# Fitting a minibinder to a Fido domain-containing protein

The site on this Fido domain-containing protein from Pseudomonadota poses a mixed chemical problem. Its helices and loops present leucines and phenylalanines close to arginines and acidic residues, so a binder has to cover greasy surface without leaving nearby charges unpaired.

Target sequence: MQVVSGRIDRPNVHFEAPPRTVLEDELDQFAEWFNTSRTDAIVDPLLRAAITHLWFVTLHPLDDGNGRITRLLTDLALAQADKQSVRFYAMSVGIMANRKSYYEILEQTQKGDLDITEWIVWFCKVLNETFADVLNEIELTIQKTNYWRKVDQTKLSSEQTKVLNRLLDGDFPEGINTSQYHKLSKVSKPTATRHLAYLVEIGCLKRTDAGGRSTRYVLNTA

Starting binder sequence: QKKKVTVDLTLNFEYNGKTGVITATVTYDADENGSMNMREFVAIMMEFYRRLKEFVLENADDDDDEDEIDLFIDKQLFKAALALLDQVQ

Here is the predicted structure of the unmutated complex.
């Protein structure tokens, strides 16, 4: 099997995989490990996913699609360990967001000795960050949908709706004050004060109990 | 002695407001546990990839993000792989 790149009429050979008979034996070894490690209680599932990725991408058994199948097998290993559907394809997202460091850690690991510790640390860090981002986005979407089901939008101006959507998107996590409302909505400060007071009156916002400088308002999710 | 197993797969998806369907009848040699050979699995997934790529090329806009295209294809292949493994498992 050969890795080929370039134009269709003029392929370049950048890397040549082992001869077919050797590659078939190595692929069989990978496949046996992949299947038996699924149910081996000693093998940590995250470690299994990280090893799956490194082993298959290094083996490079296909003419085309090695990166894509590697990502597929990695996400399958993760799904086999966890029944939560939100985690499928998370490593693909993580790699796309961290493309430069991905190729750097792969090259370092493939050229190094048998110690793959730094690869595993990188893999787990990227996976954790990606899961946190995906779960947060799903939570925000659910919260936004539930909020607007309970709120009568016909009582709101477009400026008030715009600001509420920004709060629902997670902006101003400590609450919004009159100055921030003024700047975001582009209404005057007296109008911003009236808008915020009205939004509290009709139950869209509530004042925080901050004994400080300026009053802040947060979403009223009750 | 190996035995042949046949499964039917349907993958439904949407890209740029266009719906797509890939249907396949997959025949493979089951091992003693009923499991699919890795080579057969990869070959089937590469065929799904080929068809998904064709669909995306037919429906892509000039300004589509290549990373978003790659993630879309990865997601559909993952769904197809889960469906296939659920039937052979």
């Amino acid at each position: 099997m050969q890795v080929v790149s370039g134009r269709i009429d003029r392929p370049n050979v950048h890397f040549e995989a082992p001869p077919r008979t050797v590659l078939e034996d190595e692929l069989d070894q990978f496949a046996e490990w992949f299947n038996t490690s699924r149910t081996d209680a000693i093998v940590d599932p995250l470690l299994r996913a990280a090893i799956t990725h490194l082993w298959f991408v290094t083996l490079h058994p296909l003419d085309d699609g090695n990166g894509r199948i590697t990502r597929l097998l990695t996400d399958l290993a993760l799904a086999q360990a966890d029944k939560q559907s939100v985690r499928f394809y998370a490593m693909s997202v993580g790699i796309m967001a961290n493309r430069k460091s991905y190729y750097e850690i792969l090259e370092q690991t493939q050229k190094g000795d048998l110690d793959i510790t730094e690869w595993i640390v990188w893999f787990c860090k990227v996976l954790n960050e990606t899961f946190a981002d995906v779960l947060n986005e799903i939570e925000l979407t659910i919260q936004k949908t539930n909020y607007w089901r309970k709120v009568d939008q016909t009582k709101l101006s477009s400026e008030q709706t715009k600001v509420l959507n920004r709060l629902l998107d997670g902006d101003f996590p400590e609450g919004i004050n009159t100055s921030q409302y003024h700047k975001l909505s582009k209404v005057s400060k007296p109008t911003a004060t009236r808008h915020l007071a009205y939004l509290v009156e009709i139950g869209c916002l509530k004042r925080t109990d901050a004994g400080g400088r300026s009053t802040r308002y947060v979403l009223n999710t009750a | 002695q190996k035995k042949k197993v046949t499964v039917d797969l349907t993958l439904n998806f949407e890209y740029n407001g266009k719906t797509g369907v890939i249907t396949a009848t997959v025949t493979y040699d089951a091992d003693e546990n009923g499991s699919m050979n890795m080579r057969e699995f990869v070959a089937i997934m590469m065929e799904f990839y080929r068809r998904l790529k064709e669909f995306v090329l037919e429906n892509a806009d000039d300004d589509d993000d290549e990373d978003e295209i790659d993630l879309f294809i990865d997601k559909q292949l993952f769904k197809a792989a889960l469906a296939l493994l659920d039937q052979v498992q």

The 89-residue binder meets the site with two helices. Each candidate is made from, and compared with, the best design so far, called the reference. All structures here are computed, so every effect on binding is a prediction and not a measurement.

## L71A and F78Y

Should the L71A, F78Y candidate bind worse than the starting design? Yes, it is predicted to be far worse, and the start remains the reference.

In the binder's second helix, L71 rests against target S92, V93 and M96, while F78 lies among target L72, D75, L76, A79 and F88. Alanine removes nonpolar bulk, and tyrosine adds a hydroxyl that is costly to bury. Either could matter, but the candidate cannot be placed reliably on the target.

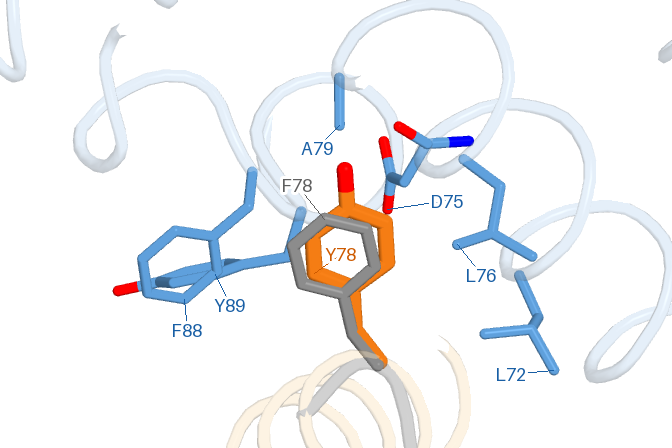
F78Y laid onto the earlier pose near target L72, L76 and F88, with the old side chain gray, the new one orange and target residues blue. Throughout, dashed lines are the polar contacts of just the one model drawn; the text goes by what most predictions agree on, which may be fewer bonds.

## Y49R and L82F

Would Y49R with L82F lose grip on the target? Yes, the modelled grip loosens greatly, and both are dropped.

Binder Y49, in the first helix, leans on target R68, and binder L82, in the second, only grazes target L76. An arginine facing R68 may be repelled, though with no trustworthy pose this remains an inference.

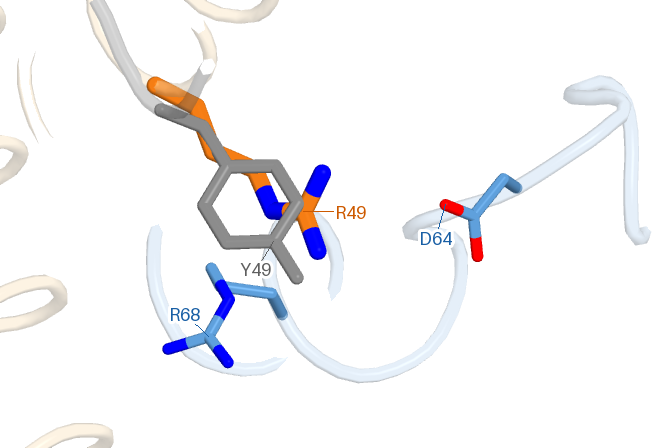
Y49R beside target D64 and R68.

## N33H and L82M

Are N33H and L82M likely to hurt the interaction? No, they are predicted to help, and this candidate becomes the reference.

The pose shifts, and binder M82 settles against target L76 and R87. Flexible, unbranched methionine may reach surface that leucine misses. Binder loop position 33 has no lasting contact before or after, which hints at M82 without isolating it.

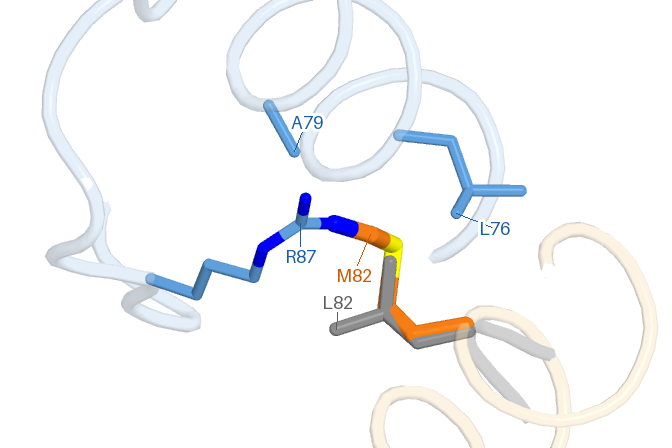
L82M near target L76, A79 and R87, with the old binder laid onto the new pose.

## A43Y and R51T

Should A43Y with R51T bind worse than the reference? Yes, the prediction is worse, so neither is kept.

Both lie in the binder's first helix. A43 now nestles against target F15 and P18, contacts that tyrosine loses, perhaps for lack of room. Binder position 51 stays clear of the target, while binder K53 loses its salt bridge to target D64.

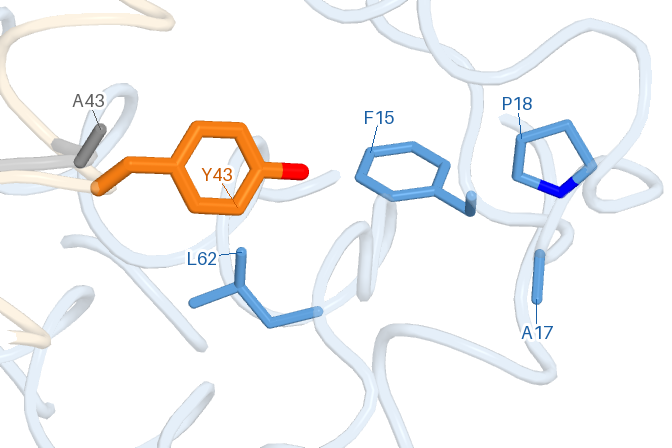
A43Y near target F15, A17, P18 and L62.

## L85E

Would L85E lose grip? No, its predicted grip tightens, making it the new reference.

Late in the second helix, binder L85 touches target L76. Glutamate trades that for a salt bridge with target R38, and binder L77 and F78 gain contacts with target L72 and Y89, respectively. The new charge pairing seems to outweigh losses elsewhere, including binder D74's hydrogen bond to target S92.

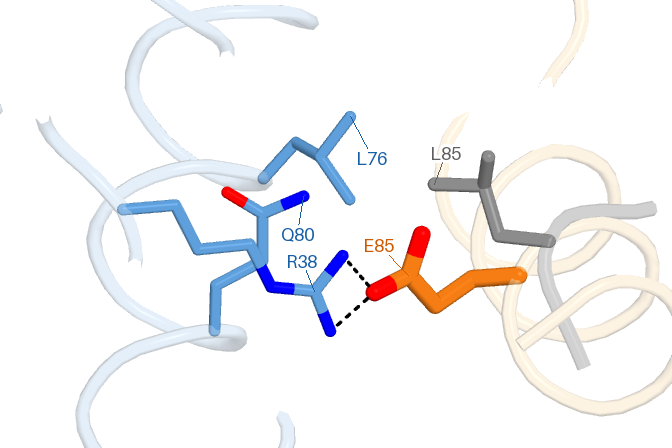
L85E among target R38, L76 and Q80.

## M38L

Is M38L likely to hurt the interaction? No, predicted binding stays about the same, and the reference keeps methionine.

Binder M38, in the first helix, covers target F30, A31, F34 and L73. Leucine reaches only F30 and A31, but that nonpolar contact appears sufficient.

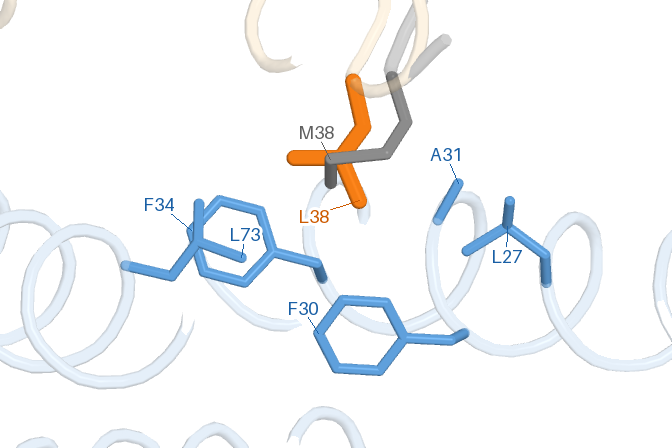
M38L beside target F30, A31, F34 and L73.

## S35Y and D70W

Should S35Y with D70W bind worse? No, it is expected to bind better and takes over as the reference.

In a binder loop, S35 has no stable partner, whereas Y35 lies against target R38 and T39. In the second helix, W70 gives up aspartate's salt bridge with target R68 but retains the backbone hydrogen bond. It extends the contact with target M96 to R71, I95 and R99, and hydrogen-bonds to target S92. Broad rings suit the long stems of arginine and methionine, so either substitution could contribute, as could an accompanying shift in pose.

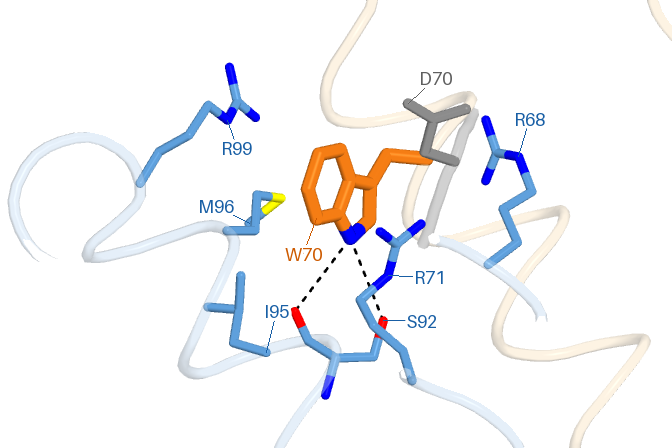
D70W among target R68, R71, S92, I95, M96 and R99.

## R39P and L71K

Would R39P with L71K lose grip? Yes, the computed grip is far looser, and the reference stands.

Binder R39, in the first helix, forms salt bridges with target E24 and D28. Proline loses these, touches target L23 in a shifted pose, and may strain the helix. Binder K71 keeps target M96 but loses V93, bringing charge to a largely nonpolar spot.

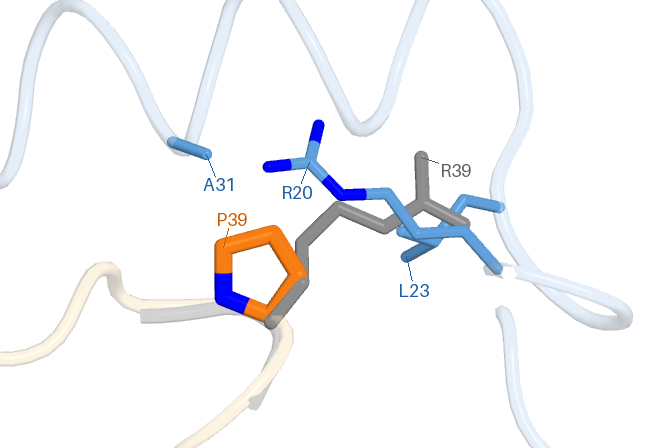
R39P near target R20, L23 and A31, with the old binder laid onto the new pose.

## M38W and R39K

Are M38W and R39K likely to hurt? Yes, the predicted harm is large, and both are discarded.

Binder W38 gains target L27 but loses F34. Binder K39, although still positive, holds no lasting contact with the target, and binder V42 and M46 lose nonpolar contacts. Tryptophan may wedge the helix away, or lysine may lack arginine's reach.

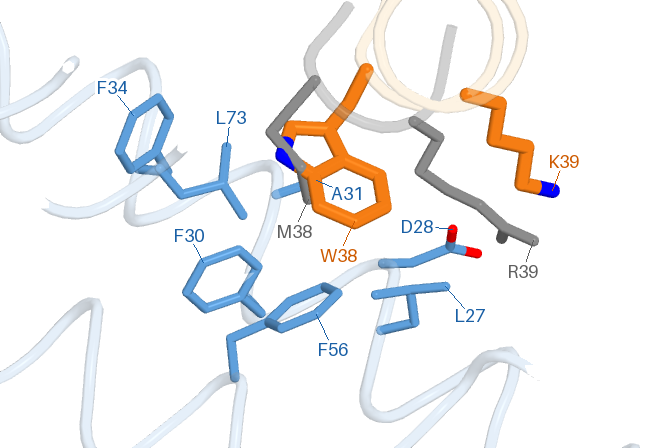
M38W and R39K near target L27, D28, F30, A31, F34 and L73.

## D67V and M82Y

Should D67V with M82Y bind worse than the reference? Yes, far worse by prediction, so neither carries forward.

In the binder's second helix, V67 still touches target M96 but cannot replace aspartate's salt bridge with target R99. Binder Y82 keeps target A79 and exchanges L76 and R87 for F88. Lost charge pairing and a poorly fitting ring are both plausible causes.

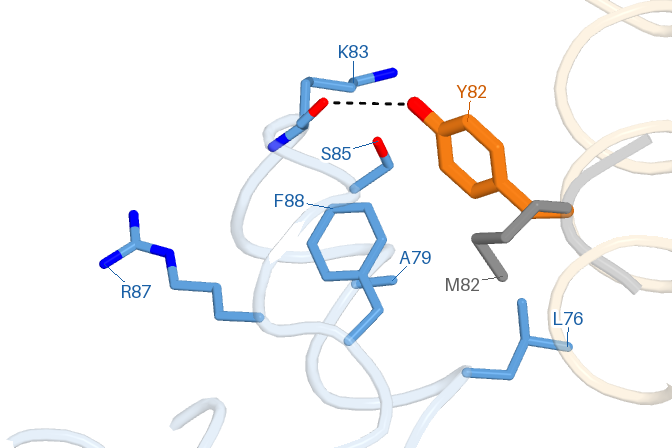
M82Y near target L76, A79, R87 and F88.

## M45E and E85A

Would M45E with E85A lose grip? Yes, its grip is expected to loosen, leaving the reference unchanged.

Binder position 45, in the first helix, still meets target L72, but now sets a charge against that leucine. Binder A85 merely brushes target L76, forfeiting glutamate's salt bridge with target R38 and hydrogen bond to Q80. Each substitution could carry a cost.

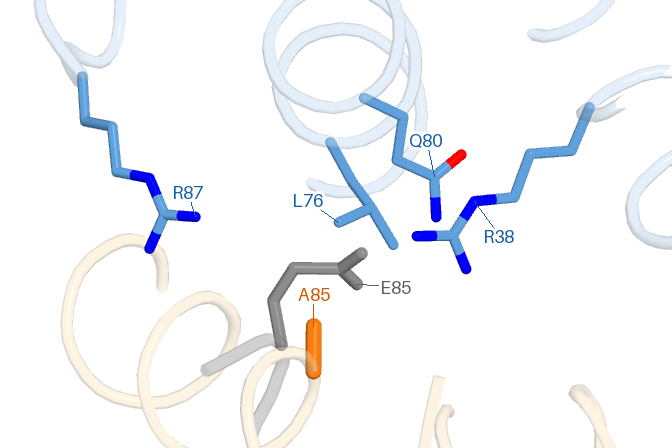
E85A near target R38, L76, Q80 and R87.

## M82V and E85T

Are M82V and E85T likely to hurt? Yes, predicted binding suffers greatly, and both are set aside.

Binder V82 loses methionine's contacts with target L76, A79 and R87, while T85 only skims target R38 and L76. These short, branched side chains probably lack reach, and both are less comfortable in a helix.

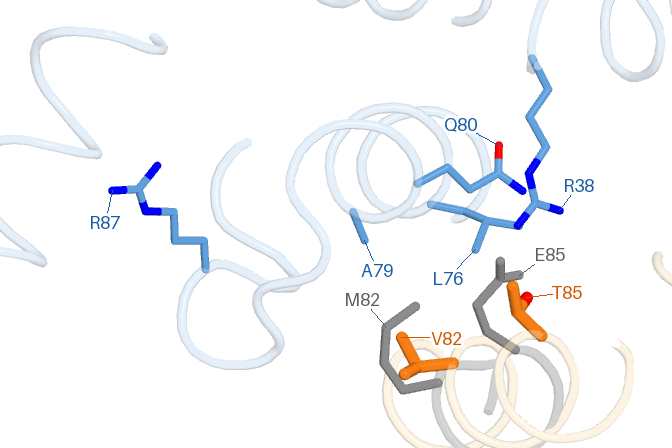
M82V and E85T near target R38, L76, A79, Q80 and R87.

## R39Y and D74Q

Should R39Y with D74Q bind worse? Yes, it is modelled as worse, and the reference holds.

Binder Y39 touches target L27 and A31 and hydrogen-bonds to D28, but cannot form salt bridges. In the second helix, binder D74 pairs with target R68 and R71 and hydrogen-bonds to S92, whereas glutamine offers only a hydrogen bond to the R68 backbone. Neutral hydrogen bonds apparently do not make up for the lost charge pairs.

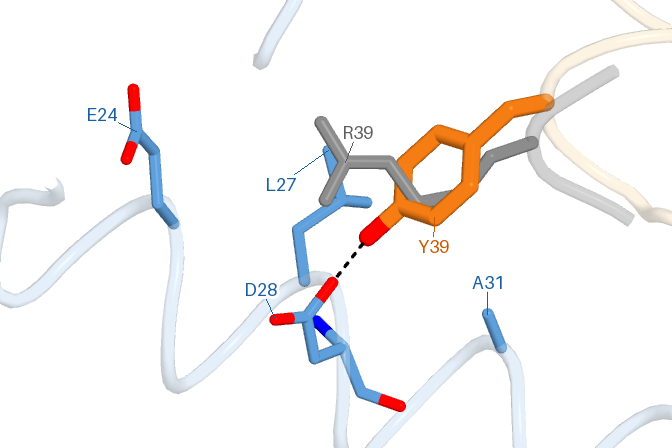
R39Y beside target E24, L27, D28 and A31.

## K75E

Would K75E lose grip? No, the predicted grip is about the same, and lysine stays.

In the binder's second helix, either side chain lies against target Y89. The contact probably uses the hydrocarbon stem, so the sign of the charge matters little.

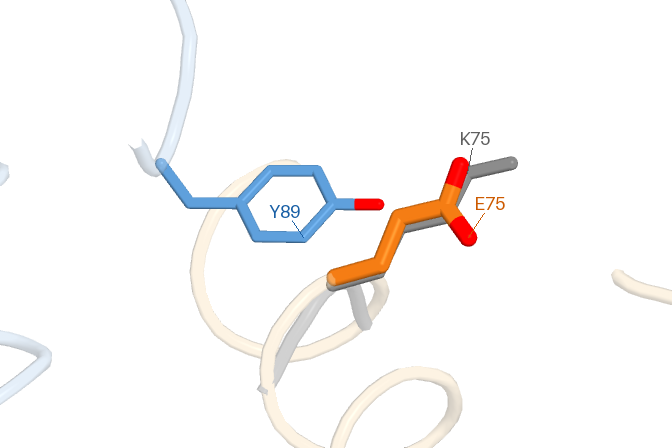
K75E beside target Y89.

## I69V

Is I69V likely to hurt? No, the computed interaction is essentially unchanged, and the reference keeps isoleucine.

Binder I69, also in the second helix, only grazes target R68, and valine does the same. Trimming a carbon at this margin seems to cost little.

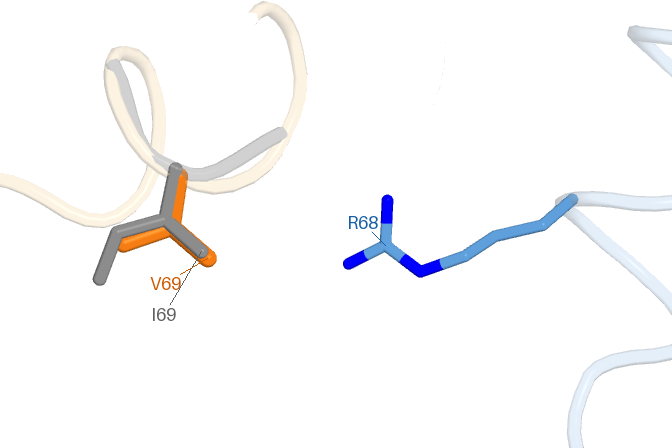
I69V near target R68.

## K75V and E85W

Should K75V with E85W bind worse than the reference? Yes, it is predicted to be far worse, and neither is kept.

Binder V75 still meets target Y89. Binder W85 lies against target L76 and Q80 but loses the salt bridge with R38, and binder Y35 also parts from that arginine. Position 85 is the likelier cause, although valine is not tested alone.

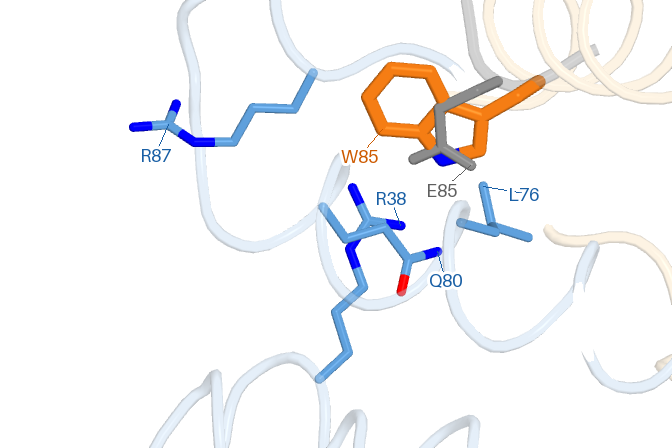
E85W among target R38, L76, Q80 and R87.

## What this target wants

The best design carries N33H, S35Y, D70W, L82M and L85E. It has a confidently modelled interface and is predicted to bind far better than the start.

Final binder sequence: QKKKVTVDLTLNFEYNGKTGVITATVTYDADEHGYMNMREFVAIMMEFYRRLKEFVLENADDDDDEDEIWLFIDKQLFKAAMALEDQVQ

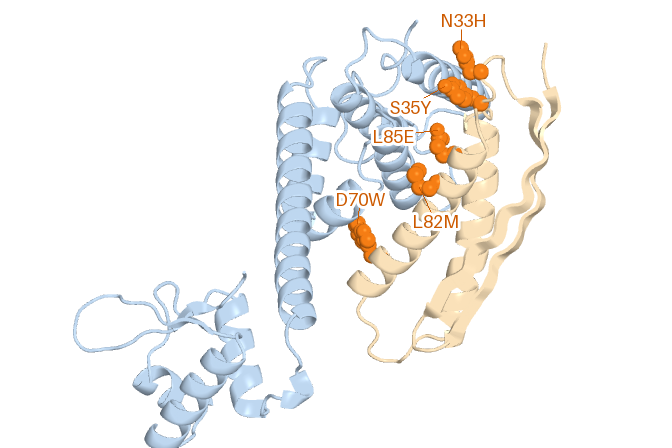
The final complex, with the target pale blue, the binder pale orange and side chains that differ from the start as orange spheres.

The predictions favor a nonpolar center. Binder M38, F41, V42, M45 and M46 cover the surface around target F30, L62, I69, L72 and L73, while binder L77, F78 and M82 continue across target L72, L76 and F88. Binder L71 meets target V93 and M96. The favored design also has aromatic rings at binder 35, 49 and 70, alongside target arginines, and a small residue at binder 43.

Around this center, the models favor matched charges: binder R39 with target E24 and D28, binder D67 with target R99, binder D74 with target R68 and R71, and binder E85 with target R38. Only E85 is shown to help by a substitution made alone. Binder M38L, I69V and K75E each appear tolerated.

The predictions argue against removing those charge pairs, putting charge at binder 45, 49 or 71, adding bulk at 38, 43 or 78, and using a ring or a short side chain at 82. Each warning comes from paired substitutions, so the individual costs remain uncertain.